Scientist: A proline stands out at this site, set between a phenylalanine and an asparagine in a loop of the target, a SnoaL-like domain-containing protein from Cytophagales. Our binder is a helical minibinder of 86 residues.

The target sequence is: MDSYQAKKLVTDYIEAYNRFDVAGMMAPLHDEVTFRNVAGGEVSLTTHGKAEFQAQAEQAKQYFSQREQRVTDWQIADNRVEVLIDYSAVAAMDFPNGLKTGDTLQLQGKSVFQFADGKIIAIDDIS

The starting binder is: MNKEEEKEEIKRVIYEIAKHLDNRELLTFLKILPFIQQLADEGISKVTEEDYNALIRALRGVPKEPHGFRELWKVVDRIRERIRRQ

Predicted starting complex, target first:
């Protein structure tokens, strides 16, 4: 897969995420996609296949009224794209840790995308 | 403990865990929360060994410190003890 095609798939995925558009997030995904959340060096969540991904992505829509992954850096290689992300979100509810409805949450992270058959087959969200 | 009391206890534990999280930890916790809410809805007494193993896989990477994550692991330990008694 050339770098233009890889970047387009990742861009489409991230823009859909920012719109709360789960169907749009799934469109660039391989049927056997794996998603992993990595926190503090440990995998904290793994989903296998589109059905598990969809269920997780739909549930994630309830916590914030606005969310944005803004890419600040691209590292593109054969079958691998790594992006650095400035993440921001606006709370849709009061959280027990003191984050209140309307408060902005900001933090930085990294996502790694891998490809097979012209689709995204692996996503690692690293924080 | 009856089913309603179990649901309230699980809600209390979820709240206690979340009180101690910074925002980065909160985002991680929110990703595993659907598993915890499913357990709360079905009751701890109905948790199968398979459900427990799925919960353990979902909790990989959740730190056992600071104090808020300690309360999460106490809930996990109670579930393990109940399963072992069955």
């Amino acid at each position: 897969m050339d770098s233009y095609q890889a970047k387009k798939l990742v861009t489409d995925y991230i823009e859909a995420y920012n719109r709360f558009d789960v169907a749009g997030m799934m469109a660039p995904l391989h049927d056997e996609v794996t998603f992993r959340n990595v926190a503090g060096g440990e995998v904290s969540l793994t989903t296998h296949g589109k059905a598990e991904f969809q269920a997780q992505a739909e549930q994630a829509k309830q916590y914030f009224s606005q969310r944005e992954q803004r890419v600040t850096d691209w590292q593109i290689a054969d079958n691998r794209v790594e992006v650095l992300i400035d993440y921001s979100a606006v709370a849709a509810m009061d959280f027990p840790n003191g984050l209140k409805t309307g408060d902005t949450l900001q933090l930085q992270g990294k996502s790694v995308f891998q490809f097979a058959d012209g689709k995204i087959i692996a996503i690692d969200d690293i924080s | 403990m009856n089913k309603e009391e179990e649901k309230e206890e699980i809600k209390r534990v979820i709240y206690e865990i979340a009180k101690h999280l910074d925002n980065r930890e909160l985002l991680t916790f929110l990703k595993i929360l659907p598993f915890i809410q499913q357990l709360a809805d079905e009751g701890i007494s109905k948790v199968t060994e398979e459900d427990y193993n799925a919960l353990i896989r979902a909790l990989r990477g959740v730190p056992k410190e600071p104090h808020g994550f300690r309360e999460l692991w106490k809930v996990v330990d109670r579930i393990r003890e109940r399963i072992r008694r069955q």

How do they meet?

Colleague: All structures and binding outcomes here are computed, and none is measured. The binder's first helix rests against that proline, target Pro96. Its second helix runs along a hydrophobic patch that includes target Tyr63, Phe64, Tyr87, Phe95, Leu105 and Leu107.

Scientist: What does Leu30Phe do in the binder's second helix?

Colleague: Predicted affinity decreases, and the variant has no reliable binding pose. Leu30 nestles against target Tyr63, Phe64 and Phe95. A rigid ring is probably too bulky to fit among those aromatics.

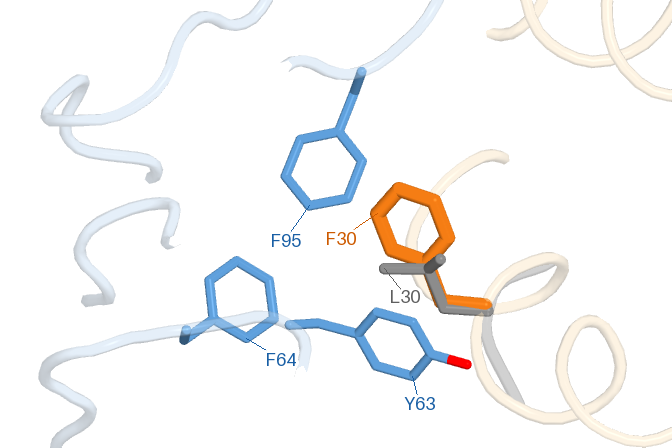
Leu30Phe beside target Tyr63, Phe64 and Phe95, with the old side chain gray, the new one orange and target residues blue. Here and below, any dashes link polar atoms that lie close in one sampled model; the text counts only contacts that most of the models share.

Scientist: And Leu33Met, a turn further along?

Colleague: Predicted affinity is essentially unchanged. Leucine only grazes target Tyr63, while the longer methionine lies against it, apparently to little benefit. The starting design remains the current lead.

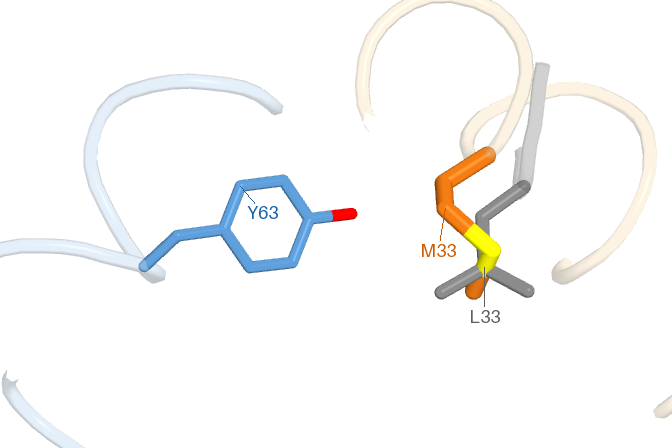
Leu33Met near target Tyr63.

Scientist: What about Ala58Leu in the third helix?

Colleague: It makes no real difference to predicted binding. Alanine brushes target Ser44, and leucine reaches Leu45, but the added hydrophobic contact does not earn it a place.

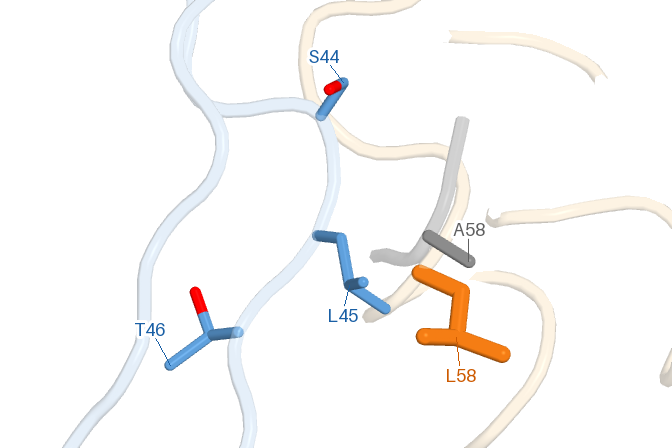
Ala58Leu alongside target Ser44, Leu45 and Thr46.

Scientist: How does Asn23Tyr fare, early in the second helix?

Colleague: It is predicted to weaken binding, with no convincing pose. Asn23 hydrogen-bonds to target Asn97 and sits against Leu105. Tyrosine probably cannot reproduce that short polar link in the space available.

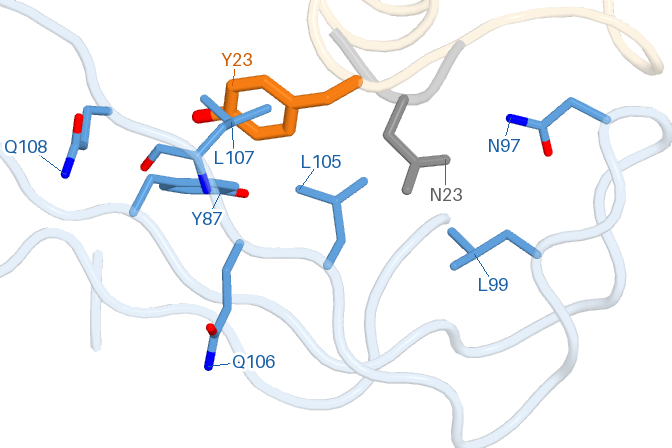
Asn23Tyr laid onto the earlier pose, near target Asn97, Leu105 and Leu107.

Scientist: And Arg57Lys, in the third helix?

Colleague: Predicted affinity holds steady. Arginine skims target Val43 and Ser44, and lysine skims only Val43. Neither long, positive side chain engages this strand much.

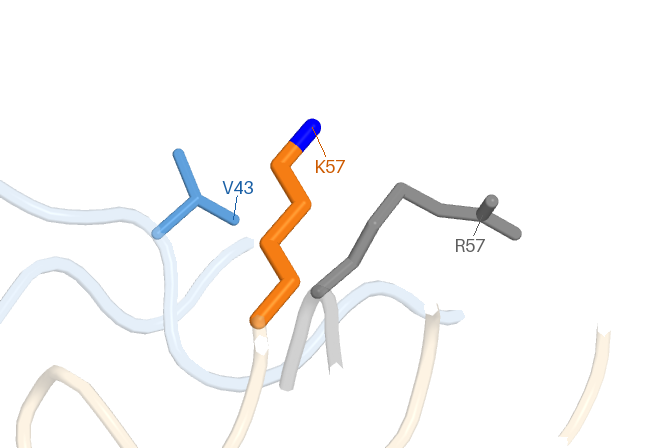
Arg57Lys near target Val43, with the old binder laid onto the new pose.

Scientist: What happens with Leu27Asp in the second helix?

Colleague: Predicted affinity decreases, and the binder finds no dependable placement. Leu27 fits against target Phe64, Tyr87, Leu105 and Leu107. Aspartate would give up that packing and bury a charge among greasy side chains, which is the likely cost.

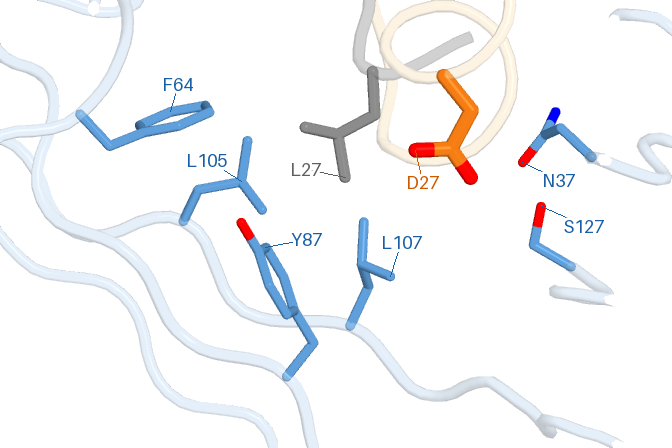
Leu27Asp laid onto the earlier pose, among target residues including Phe64, Tyr87, Leu105 and Leu107.

Scientist: What about Ala18Met in the first helix?

Colleague: This substitution is predicted to strengthen binding. Methionine keeps alanine's contact with target Pro96 and its backbone hydrogen bond to Asn97, and it also reaches Phe95. Its flexible, nonpolar chain seems to cover the loop more fully. This variant becomes the current lead.

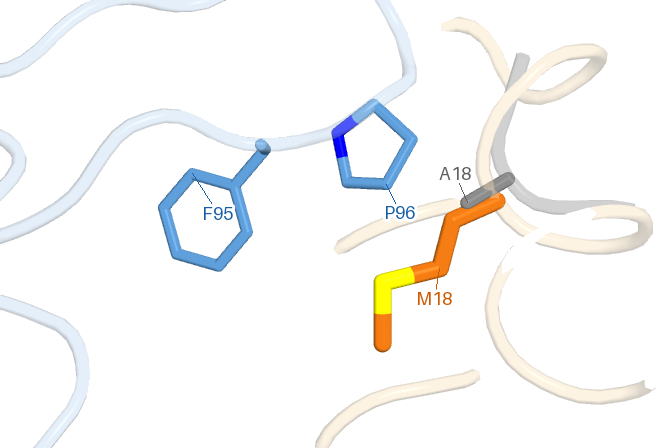
Ala18Met beside target Phe95 and Pro96.

Scientist: On that background, what does Thr28Asn do in the second helix?

Colleague: Predicted affinity increases. Threonine rests against target Ala39. Asparagine keeps that contact and adds hydrogen bonds to target Asn37 and Ser127. An amide can both donate and accept, which plausibly suits these polar neighbours. The current lead now carries Ala18Met/Thr28Asn.

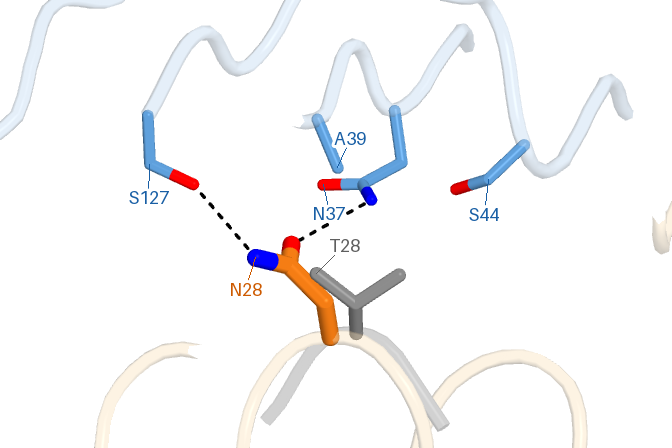
Thr28Asn with target Asn37, Ala39, Ser44 and Ser127.

Scientist: And Leu21Ile, in the loop between the first two helices?

Colleague: Predicted binding stays about level. Either residue hydrogen-bonds to target Asn97 through its backbone, so the side chain's branching seems unimportant. Binder Leu27 regains its contact with target Leu105, but the current lead stays.

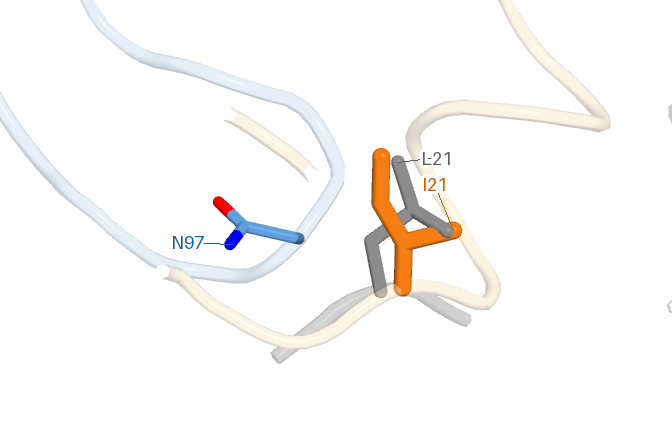
Leu21Ile near target Asn97.

Scientist: What if Met18Ala restores the original residue there?

Colleague: The reversal is predicted to weaken binding. The contacts with target Pro96 and Asn97 survive, but the one with Phe95 goes. Methionine evidently still helps with Asn28 present, so it stays.

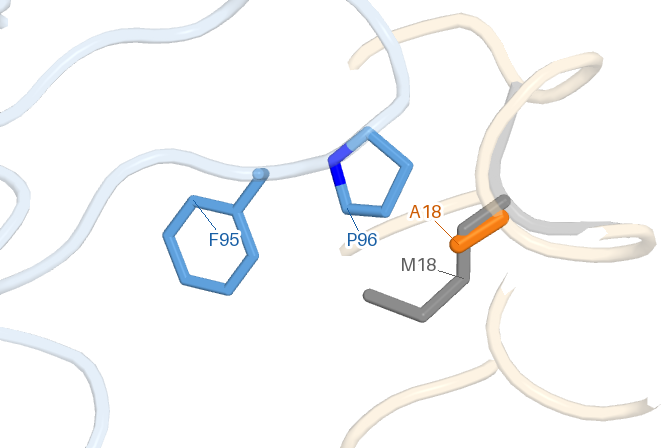
Met18Ala beside target Phe95 and Pro96.

Scientist: How about Ala58Thr?

Colleague: No appreciable change in affinity is predicted. Like alanine, threonine only brushes target Ser44 and Leu45. A backbone hydrogen bond appears between binder Gly61 and target Val43, without evident gain, and Ala58 is retained.

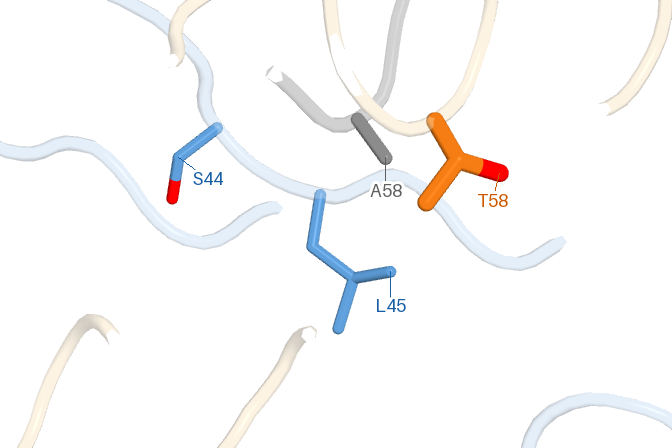
Ala58Thr near target Ser44 and Leu45.

Scientist: And its neighbour, with Arg57Gln?

Colleague: Here predicted affinity increases. Where arginine skims the strand, glutamine settles against target Val43 and Ser44 and hydrogen-bonds to Thr46. The shorter, neutral amide seems a better match than arginine or lysine, even though binder Met18 loses touch with target Phe95. The current lead becomes Ala18Met/Thr28Asn/Arg57Gln.

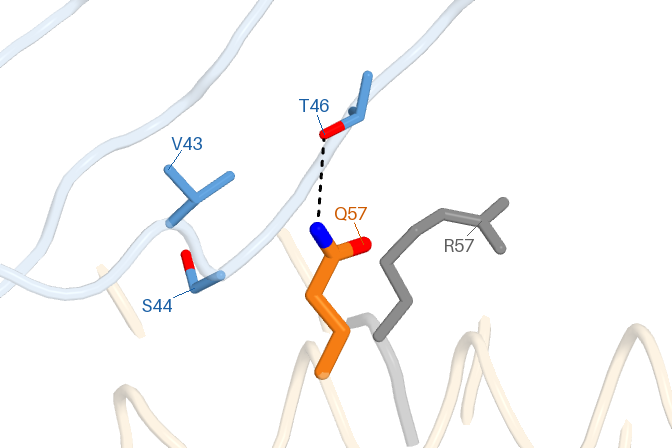
Arg57Gln against target Val43, Ser44 and Thr46.

Scientist: What does Arg24Tyr do in the second helix?

Colleague: Predicted affinity decreases sharply. Arg24 lies along target Leu107 and hydrogen-bonds to the backbone of Gln108. Tyrosine instead contacts target Ser127 and forms hydrogen bonds involving Gly40 and Ser127. Binder Asn28 loses its bond to Ser127, and Gln57 leaves target Val43. The new bonds apparently cannot replace the old arrangement.

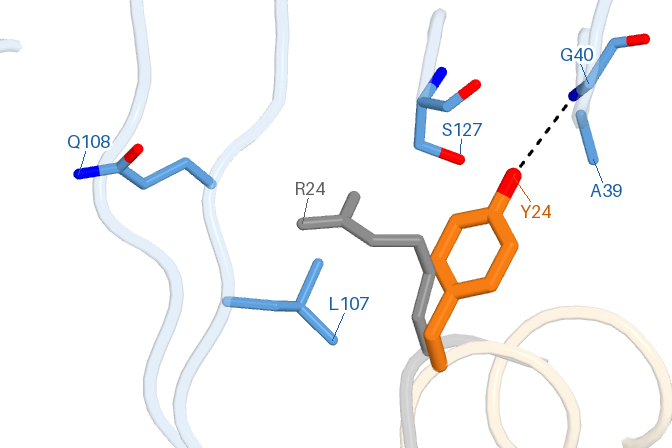
Arg24Tyr with target Ala39, Gly40, Leu107, Gln108 and Ser127.

Scientist: And Asn28Trp?

Colleague: It is predicted to weaken binding greatly. Tryptophan keeps the contact with target Ala39 and both touches and hydrogen-bonds to Ser44, but the bonds to Asn37 and Ser127 vanish. Binder Gln57 also loses target Val43 and Thr46. The large ring may crowd the strand that Gln57 uses.

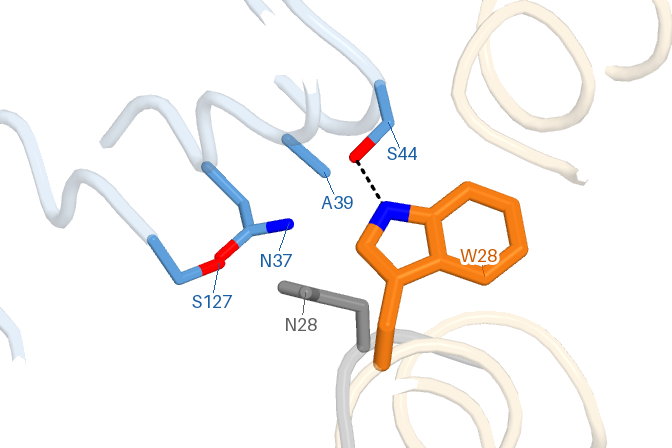
Asn28Trp among target Asn37, Ala39, Ser44 and Ser127.

Scientist: What about Leu21Asp, back in the loop?

Colleague: A large decrease in affinity is predicted. The backbone bond to target Asn97 persists, yet the pose shifts. Binder Lys19 leaves target Pro96, and Gln57 loses Val43 and Thr46, while Arg24 picks up Ser127. Since isoleucine is tolerated, a hydrophobic side chain here may hold the binder's own loop in shape.

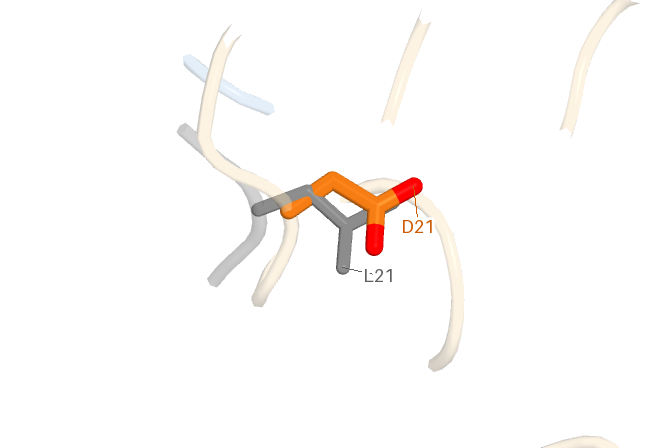
Leu21Asp, with no target residue close enough to be drawn.

Scientist: And Asp22Gln, next to it?

Colleague: Predicted affinity decreases. Both residues just graze target Asn97, so the local contacts do not explain it. Further away, binder Gln57 again loses target Val43 and Thr46. Binder Met18 recovers target Phe95, as it does with Arg24Tyr and Asn28Trp, so that contact alone seems insufficient.

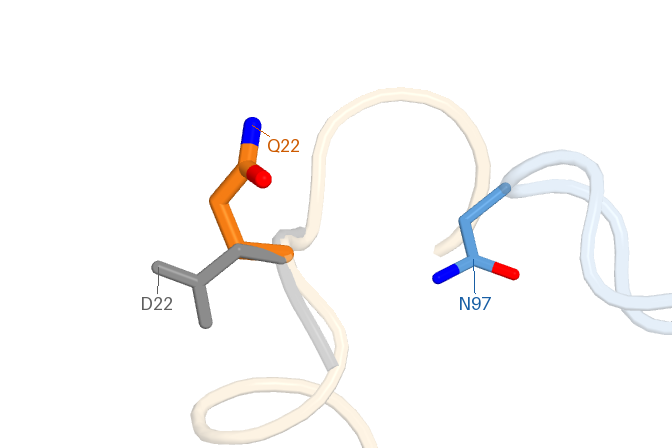
Asp22Gln near target Asn97.

Scientist: What does Gln57Ala do?

Colleague: It is predicted to weaken binding. Alanine scarcely reaches target Val43 and Ser44, and its side chain cannot hydrogen-bond to Thr46. Binder Arg24 gains a contact with target Ser127, without making up the loss. This suggests that glutamine contributes through its own contacts, beyond removing arginine's charge, and it stays.

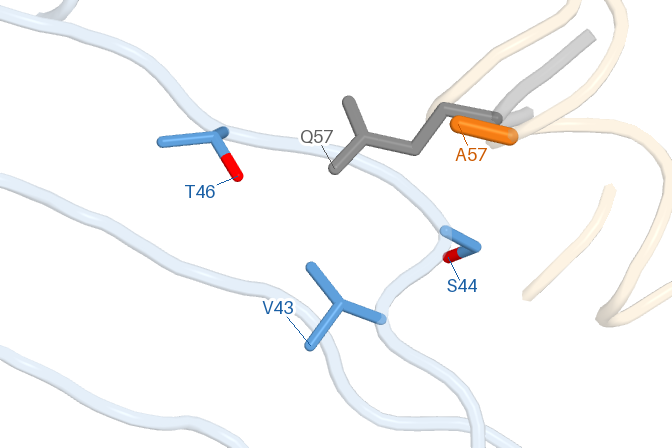
Gln57Ala by target Val43, Ser44 and Thr46.

Scientist: And Lys11Tyr in the first helix?

Colleague: Predicted affinity increases, making this variant the current lead. Neither lysine nor tyrosine has a persistent contact with the target, so the interface offers no explanation. An effect on the binder's own helix packing is possible, but that is a guess.

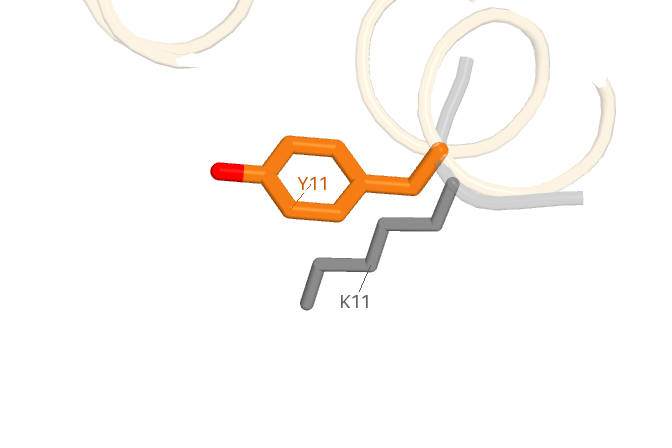
Lys11Tyr, with no target residue near enough to be drawn.

Scientist: Which design comes out best overall?

Colleague: The one carrying Lys11Tyr/Ala18Met/Thr28Asn/Arg57Gln. It is predicted to bind far more strongly than the starting design, and its interface is modelled with confidence.

Its sequence is: MNKEEEKEEIYRVIYEIMKHLDNRELLNFLKILPFIQQLADEGISKVTEEDYNALIQALRGVPKEPHGFRELWKVVDRIRERIRRQ

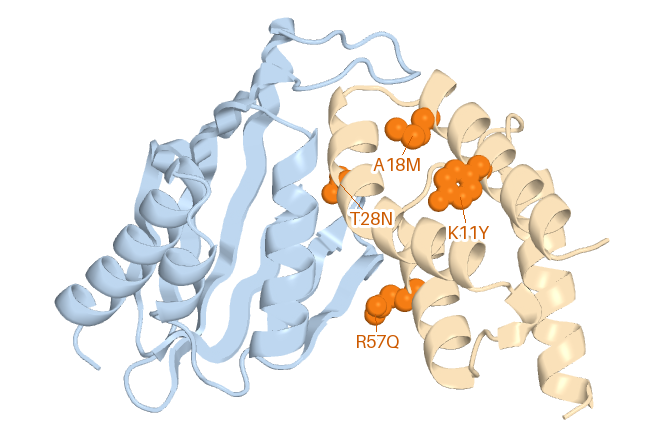
The whole final complex, with the target pale blue, the binder pale orange and the side chains that differ from the start as orange spheres.

Scientist: So what does this target want from a binder?

Colleague: The predictions favor leucines at binder positions 27 and 30, against the hydrophobic patch around target Phe64. At the target's Pro96 loop, they favor methionine over alanine at binder position 18, with Asn23 and the backbone at 18 and 21 bonding to target Asn97. In the binder's own loop, they favor leucine or isoleucine at 21 and aspartate at 22.

Along the target's strands, the preference is for well-placed polar groups: binder Arg24 for the Gln108 backbone, Asn28 for Asn37 and Ser127, and Gln57 for Thr46. Tyrosine at binder position 11 is favored for reasons that remain unclear, while extra contact at 33 or 58 brings no predicted gain. The changes to avoid are the bulky aromatics tried at 23, 24, 28 and 30, a negative charge at 21 or 27, and trimming 18 or 57 to alanine.